Design review of a minibinder against Actinomycetes NrdH-redoxin

Target, NrdH-redoxin: MTEPTAAGPTPDAANAADGADGADGADGAVKIFWRPGCPYCHQLIETLGDLADRAEWHNIWEEPDAAAFVRSVNNGNETVPTVVVDGKAATNPDPELVRQALQRQQPAQQ

Starting binder: SPMKIMQKPLKIMLKIMIELGVPKKLAKKWVKKLIKGMKKGEKAARQVVKDMRKEFKGKLTKLVIKKVADMFNDNIPFYVGLQR

The predicted pose of the binder on its target:
């Protein structure tokens, strides 16, 4: 089974993080919803380069709540990539706009 | 050329199909059919997905069939976009 890591380690299961698999982006994170084998998703990853590590990646094959979120913002369709920036979802956005949003973020510690 | 750009996505697709449990021969057969369908046009490529679902029914789980169909359907508009 191919298991590309869902954007690195899964979020820690800290008690306060129960809603972290939500996808509203209200915490300022750039959240990227994807599935393996989608060429637009892989193109996005390549465009982001090193900045990809700043995003929260949600593999909708592995996370039912992530799939449900994608359906809620795409008229019931599991259309990927879907990206949340500043709490707003965009379906298959221009990868350069996502790169710029990540560039604006403070790097994760280290 | 569009098909040169498709080499990597199609290779990834084949790898994932095998990892999901699609027999290697069956996976290769249907990737080849998708390539031919996409070269003929979007309607033909969509028909390949429908035909694949019919052959997979009863051989693979509903979940595996959905995942493979979603991958095939993701690749069709990507290929179409490259032709413009």
């Amino acid at each position: 089974m191919t298991e590309p890591t869902a954007a690195g380690p899964t979020p820690d299961a800290a008690n306060a993080a129960d809603g972290a698999d939500g996808a509203d982006g209200a915490d300022g994170a750039v959240k990227i919803f994807w599935r393996p084998g989608c060429p637009y998703c892989h193109q996005l990853i390549e465009t982001l380069g090193d900045l990809a590590d700043r995003a929260e990646w949600h593999n909708i094959w592995e996370e039912p709540d992530a799939a449900a979120f994608v359906r809620s913002v795409n008229n019931g369709n599991e259309t990927v990539p879907t990206v949340v920036v500043d709490g707003k979802a965009a379906t298959n956005p221009d990868p350069e706009l996502v790169r710029q949003a990540l560039q604006r973020q403070q790097p994760a510690q280290q | 050329s569009p098909m040169k750009i498709m080499q990597k996505p199609l290779k990834i697709m084949l790898k994932i199909m095998i990892e999901l449990g699609v027999p290697k021969k069956l996976a290769k057969k249907w990737v080849k059919k998708l390539i031919k369908g996409m070269k003929k046009g979007e309607k033909a490529a969509r028909q390949v997905v429908k035909d694949m679902r019919k052959e997979f029914k009863g051989k693979l789980t509903k979940l595996v069939i959905k995942k493979v169909a979603d991958m095939f359907n993701d690749n069709i508009p990507f290929y179409v976009g490259l032709q413009r």

All structures here are computer models, and the effects on binding are predicted from them rather than measured.

Round 1. The mutation p.Lys67Tyr replaces a lysine in binder helix 4 that rests against target Trp61. In the computational screen, it is predicted to weaken binding greatly relative to the parent, meaning the best design so far. The variant has no reliable placement on the target, so its contacts are unknown. A rigid ring may fit poorly where a flexible chain lay along the indole of Trp61.

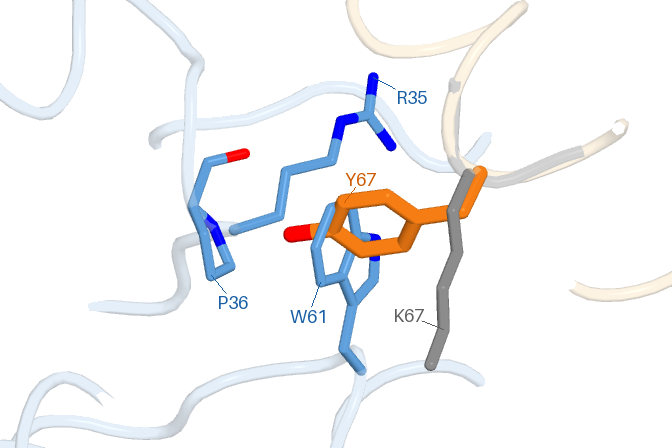
Close-up of p.Lys67Tyr laid onto the parent's pose, with the old side chain gray, the new one orange, and target Arg35, Pro36 and Trp61 blue. Here and below, any dashes link polar atoms that lie close in one sampled model; some don't hold up in repeat predictions, and the text doesn't count them.

Round 2. In binder helix 1, p.Pro9Leu changes a proline that sits against target Pro39. With this mutation, predicted affinity falls, and the proline stays. Leucine still reaches Pro39, so the contacts do not explain the loss, though the compact proline ring may match that surface better.

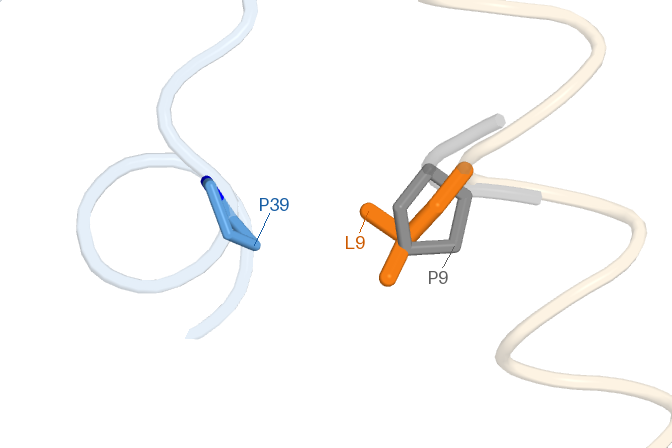
The p.Pro9Leu site beside target Pro39.

Round 3. The mutation p.Lys67His puts an imidazole in place of the binder lysine lying on target Trp61. My read of the prediction is a large loss in affinity, and the parent stands. No dependable bound arrangement emerges. Histidine is shorter than lysine and mostly neutral, so, like tyrosine, it gives up flexibility and positive charge, either of which may matter.

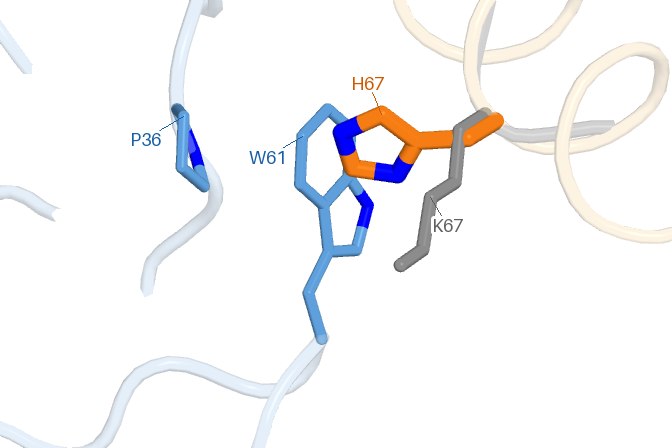
The p.Lys67His variant laid onto the parent's pose, with target Pro36 and Trp61.

Round 4. In binder helix 4, p.Asn75Tyr replaces an asparagine that hydrogen-bonds to the backbone of target Gly37 and touches target Pro39. The mutant is expected to bind far less avidly than the parent and is dropped. Tyrosine keeps the Pro39 contact but loses the hydrogen bond, suggesting that a small amide suits this target loop better than a bulky ring.

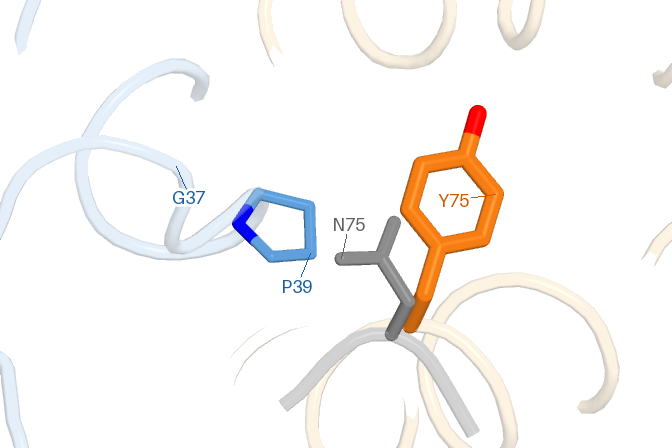
The p.Asn75Tyr site with target Gly37 and Pro39.

Round 5. The mutation p.Leu20Tyr enlarges a residue of binder helix 1 that only grazes target Trp61. Set against the parent, the variant is far inferior in computed binding, so leucine is retained. The model cannot place it with confidence. There may be too little room for a larger, more polar side chain.

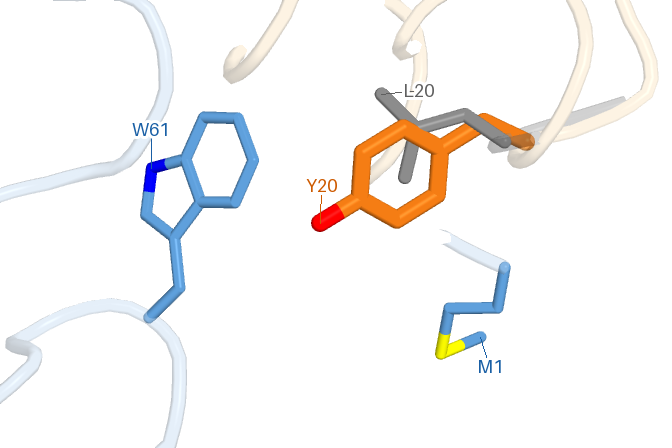
The p.Leu20Tyr variant laid onto the parent's pose, with target Met1 and Trp61.

Round 6. In binder helix 4, p.Asp70Tyr removes an aspartate that lies against target Arg35 and forms a salt bridge with it, while sitting near the like charge of target Glu78. Predicted binding after the mutation is much weaker, and the parent is kept. No trustworthy complex results. Losing the salt bridge or adding bulk plausibly costs more than relief from the repulsion could repay.

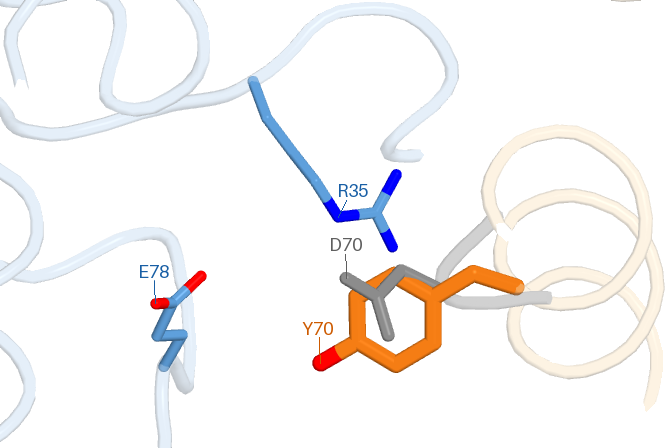
The p.Asp70Tyr site with target Arg35 and Glu78.

Round 7. The mutation p.Lys67Arg exchanges the binder lysine on target Trp61 for another basic residue. The screen predicts stronger binding, and this variant becomes the parent. Arginine still lies against Trp61 and adds a hydrogen bond to its backbone. It seems to preserve the flexible, positively charged chain that tyrosine and histidine lack, while its guanidinium group reaches an acceptor that lysine does not.

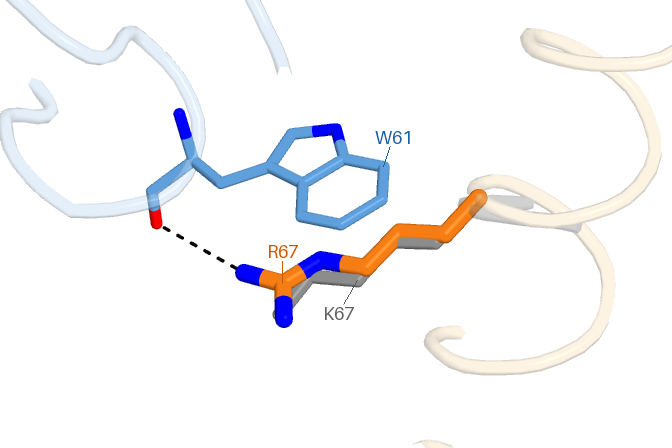
The p.Lys67Arg site beside target Trp61.

Round 8. The mutation p.Asn75Tyr is now made in the Arg67 parent, whose model shows binder Asn75 against target Pro39. Modelled affinity falls steeply, and asparagine stays. Tyrosine still meets Pro39, and binder Phe78 gains a backbone hydrogen bond with target Tyr40. However, binder Pro9 comes away from target Pro39, and binder Met71 from target Trp61, which suggests that the larger ring disturbs packing well beyond its own position.

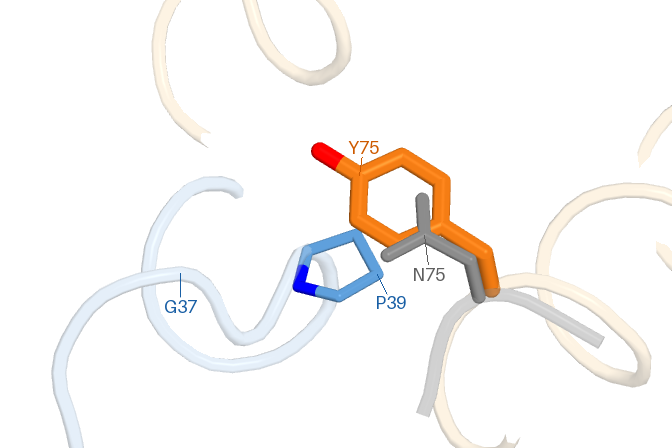
The p.Asn75Tyr mutation with target Gly37 and Pro39.

Round 9. In binder helix 4, p.Pro77Asn replaces a proline whose backbone hydrogen-bonds to target Tyr40. I read the prediction as a gain in affinity, and the mutation is carried forward with Arg67. Asn77 only brushes Tyr40, so direct contacts do not account for the gain. Proline restricts the backbone and lacks an amide hydrogen, and removing it may let this part of the helix settle more comfortably.

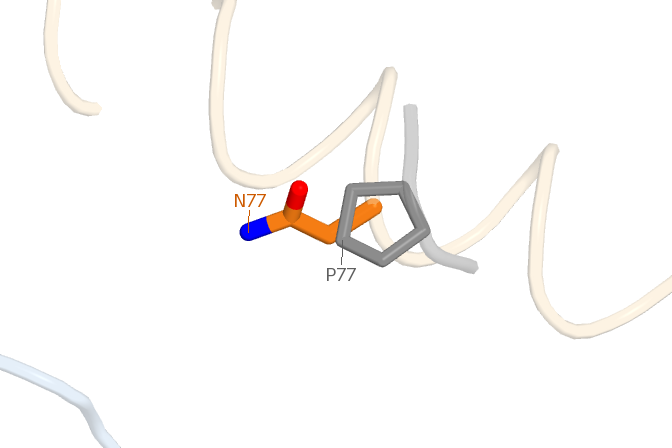
The p.Pro77Asn site, with no target residue close enough to draw.

Round 10. The mutation p.Phe78Val shrinks the binder side chain that covers target Pro39 and Tyr40. By the model, the mutant should bind far less avidly than the parent, and it is set aside. Valine touches both residues, but the binder shifts and its Asn75 loses the hydrogen bond to target Gly37. The broad phenyl ring probably suits the proline and tyrosine rings and helps hold the helix in position.

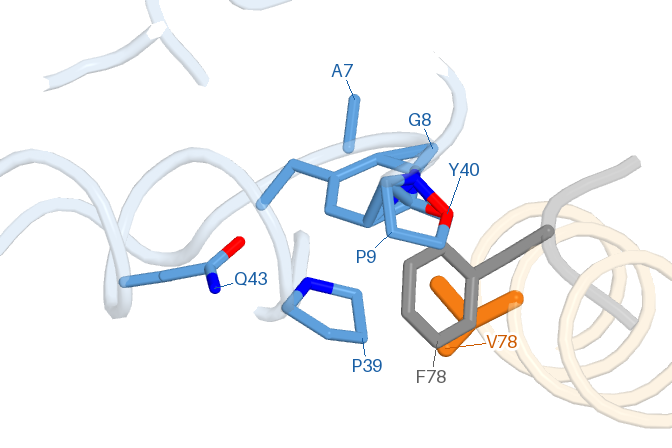
The p.Phe78Val site with nearby target residues, including Pro39, Tyr40 and Gln43.

Round 11. In a binder loop, p.Lys59Leu changes a lysine that has no persistent contact with the target. Compared with the parent, the variant is about equal in predicted binding and is not adopted. Leucine makes no lasting contact either, which likely explains why trading charge for hydrophobicity matters so little here.

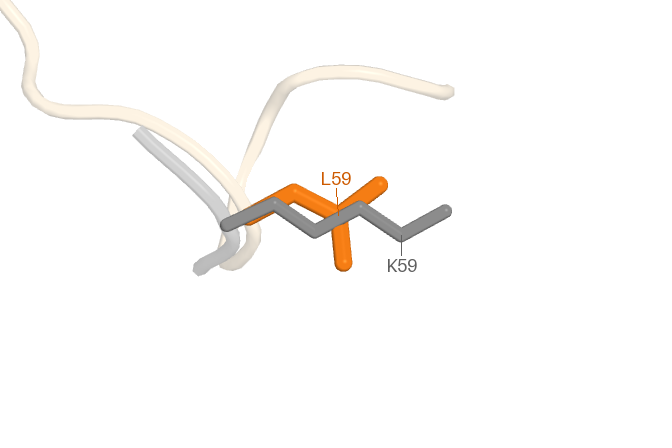
The p.Lys59Leu site, with no target residue near enough to show.

Round 12. The mutation p.Arg67Glu reverses the charge of the binder residue that lies on target Trp61 and bonds to its backbone. Computed binding afterward is much weaker, so arginine remains. The variant finds no convincing position on the target. Glutamate is shorter and cannot donate the hydrogen bond, and all the variants at this position are consistent with a preference for a long, positive side chain.

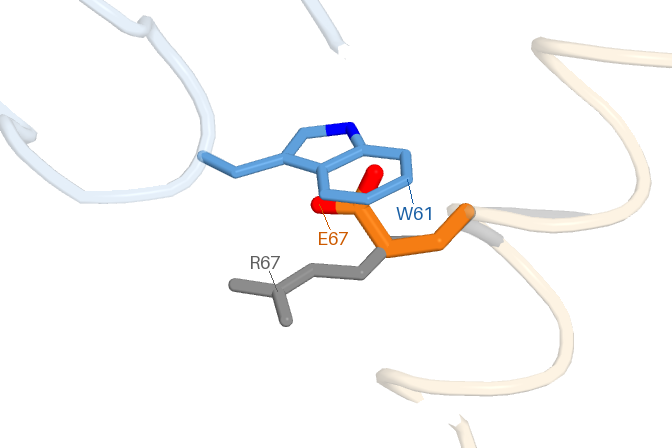
The p.Arg67Glu variant laid onto the parent's pose, with target Trp61.

Round 13. In binder helix 4, p.Met71His replaces a methionine nestled against target Gly37 and Trp61. The screen predicts weakened binding, and methionine is kept. Histidine holds both contacts and adds a hydrogen bond to the backbone of target Pro36. Meanwhile, binder Ile12 loses contact with target His42, and binder Asn75 loses its bond to Gly37. Accommodating the rigid, polar ring apparently costs more than the new bond supplies.

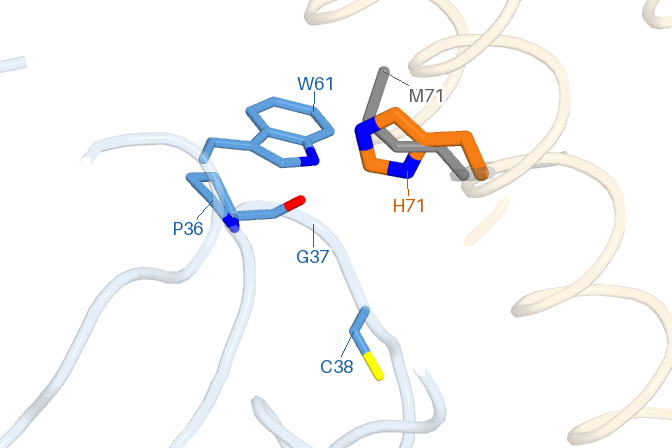
The p.Met71His site with target Pro36, Gly37, Cys38 and Trp61.

Round 14. The mutation p.Ile16Gln puts a polar residue in binder helix 1, where isoleucine touches target Pro36 and Trp61. Predicted affinity stays about where it was, and the parent is unchanged. Glutamine keeps the Pro36 contact and gives up Trp61, so this position's contact with the tryptophan appears dispensable.

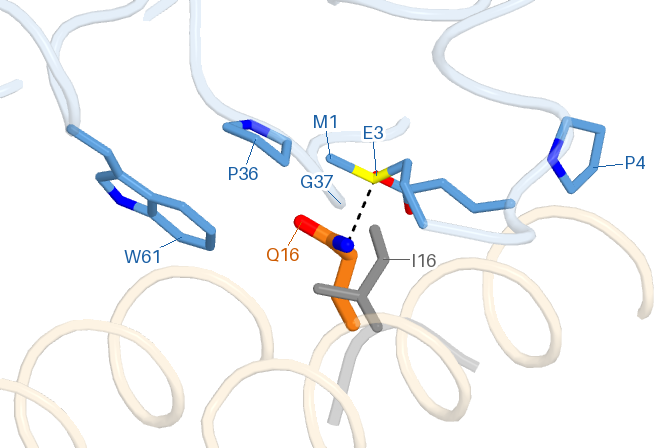
The p.Ile16Gln site with nearby target residues, including Pro36, Gly37 and Trp61.

Round 15. The mutation p.Asn75Tyr is made in the parent carrying Arg67 and Asn77, where binder Asn75 bonds to the backbone of target Gly37 and rests on target Pro39. My read of the model is a loss in affinity, so asparagine is retained. The binder shifts, the hydrogen bond is absent, and tyrosine scarcely reaches Pro39. Since tyrosine also loses in round 8, where the parent shows no such bond, its bulk is the likelier common cause.

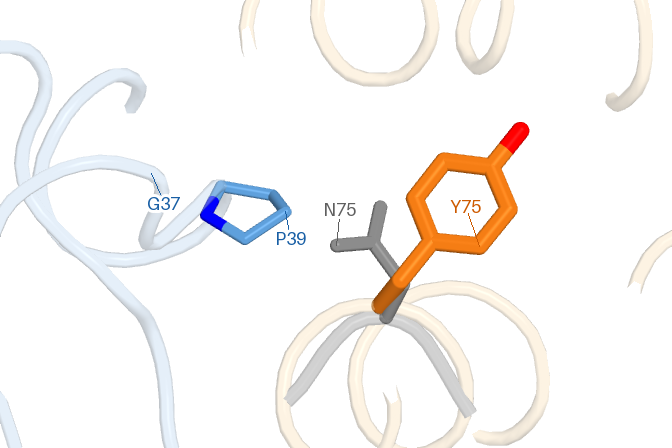
Target Gly37 and Pro39 beside binder p.Asn75Tyr.

Round 16. In binder helix 4, p.Asp74Trp replaces an aspartate that forms a salt bridge with target Arg35 and touches target Cys38. The mutant is expected to bind far less avidly than the parent and goes no further. Its placement is too uncertain to assign contacts. Tryptophan removes the charge pairing and probably crowds the target loop around Cys38.

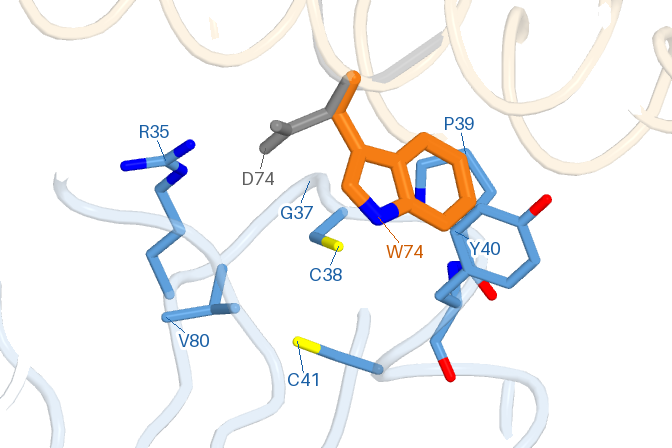
The p.Asp74Trp variant laid onto the parent's pose, with target residues including Arg35, Cys38, Tyr40 and Val80.

Round 17. The mutation p.Gly81Ser adds a small side chain in binder helix 4, where glycine makes only glancing contact with target Tyr40. Set against the parent, the variant is essentially indistinguishable in predicted binding, and glycine stays. Serine forms a hydrogen bond to Tyr40, but this may merely replace bonds that both groups would otherwise make with water.

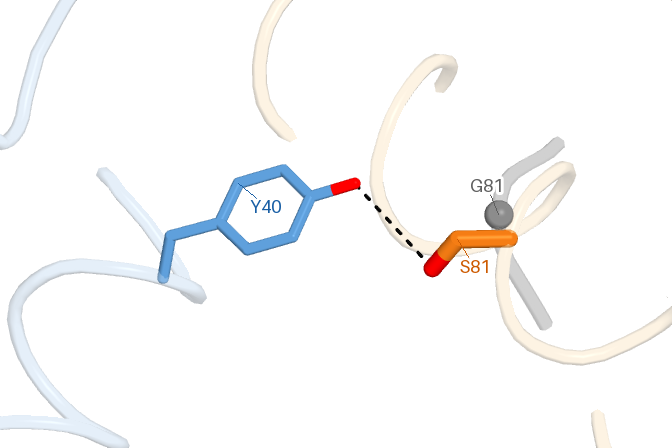
The p.Gly81Ser site beside target Tyr40.

The best design overall comes from round 9 and carries p.Lys67Arg and p.Pro77Asn. It is predicted to bind far better than the starting binder, and its interface is modelled with confidence.

Final binder: SPMKIMQKPLKIMLKIMIELGVPKKLAKKWVKKLIKGMKKGEKAARQVVKDMRKEFKGKLTKLVIKRVADMFNDNINFYVGLQR

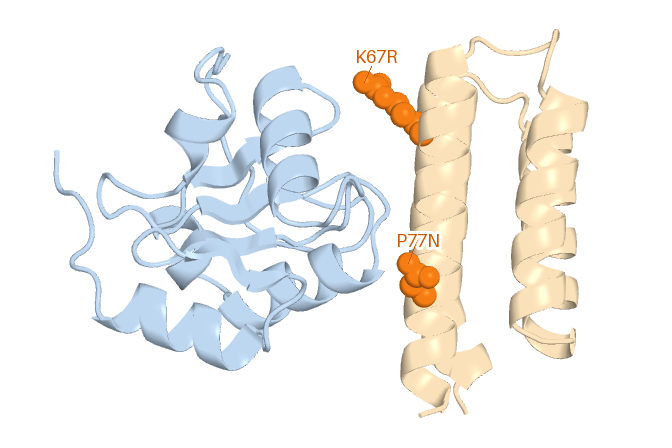
The whole final complex, with the target pale blue, the binder pale orange, and the side chains from p.Lys67Arg and p.Pro77Asn as orange spheres.

The predictions favor a binder whose helix 4 fits closely along the target from Arg35 to Tyr40 and against target Trp61. Binder position 67 does best with a long, positive side chain, especially arginine, which reaches the Trp61 backbone. Aspartates at binder positions 70 and 74 pair with target Arg35, although only bulky aromatic replacements are tested, so charge and size are not separated. The models also prefer flexible, nonpolar methionine at 71, a small amide at 75 beside target Gly37, asparagine over proline at 77, and an aromatic ring at 78 across target Pro39 and Tyr40.

On binder helix 1, the predictions favor Pro9 against target Pro39 and Leu20 beside target Trp61. Salt bridges from binder Lys8 to target Glu46 and from binder Lys66 to target Glu78 are present but untested. Binder positions 16, 59 and 81 each tolerate the one replacement tried. The models disfavor aromatic rings at binder positions 20, 67, 70, 71, 74 and 75, a negative charge at 67, and a small side chain at 78. An extra hydrogen bond alone does not ensure a predicted gain, particularly when it comes at the expense of neighboring contacts.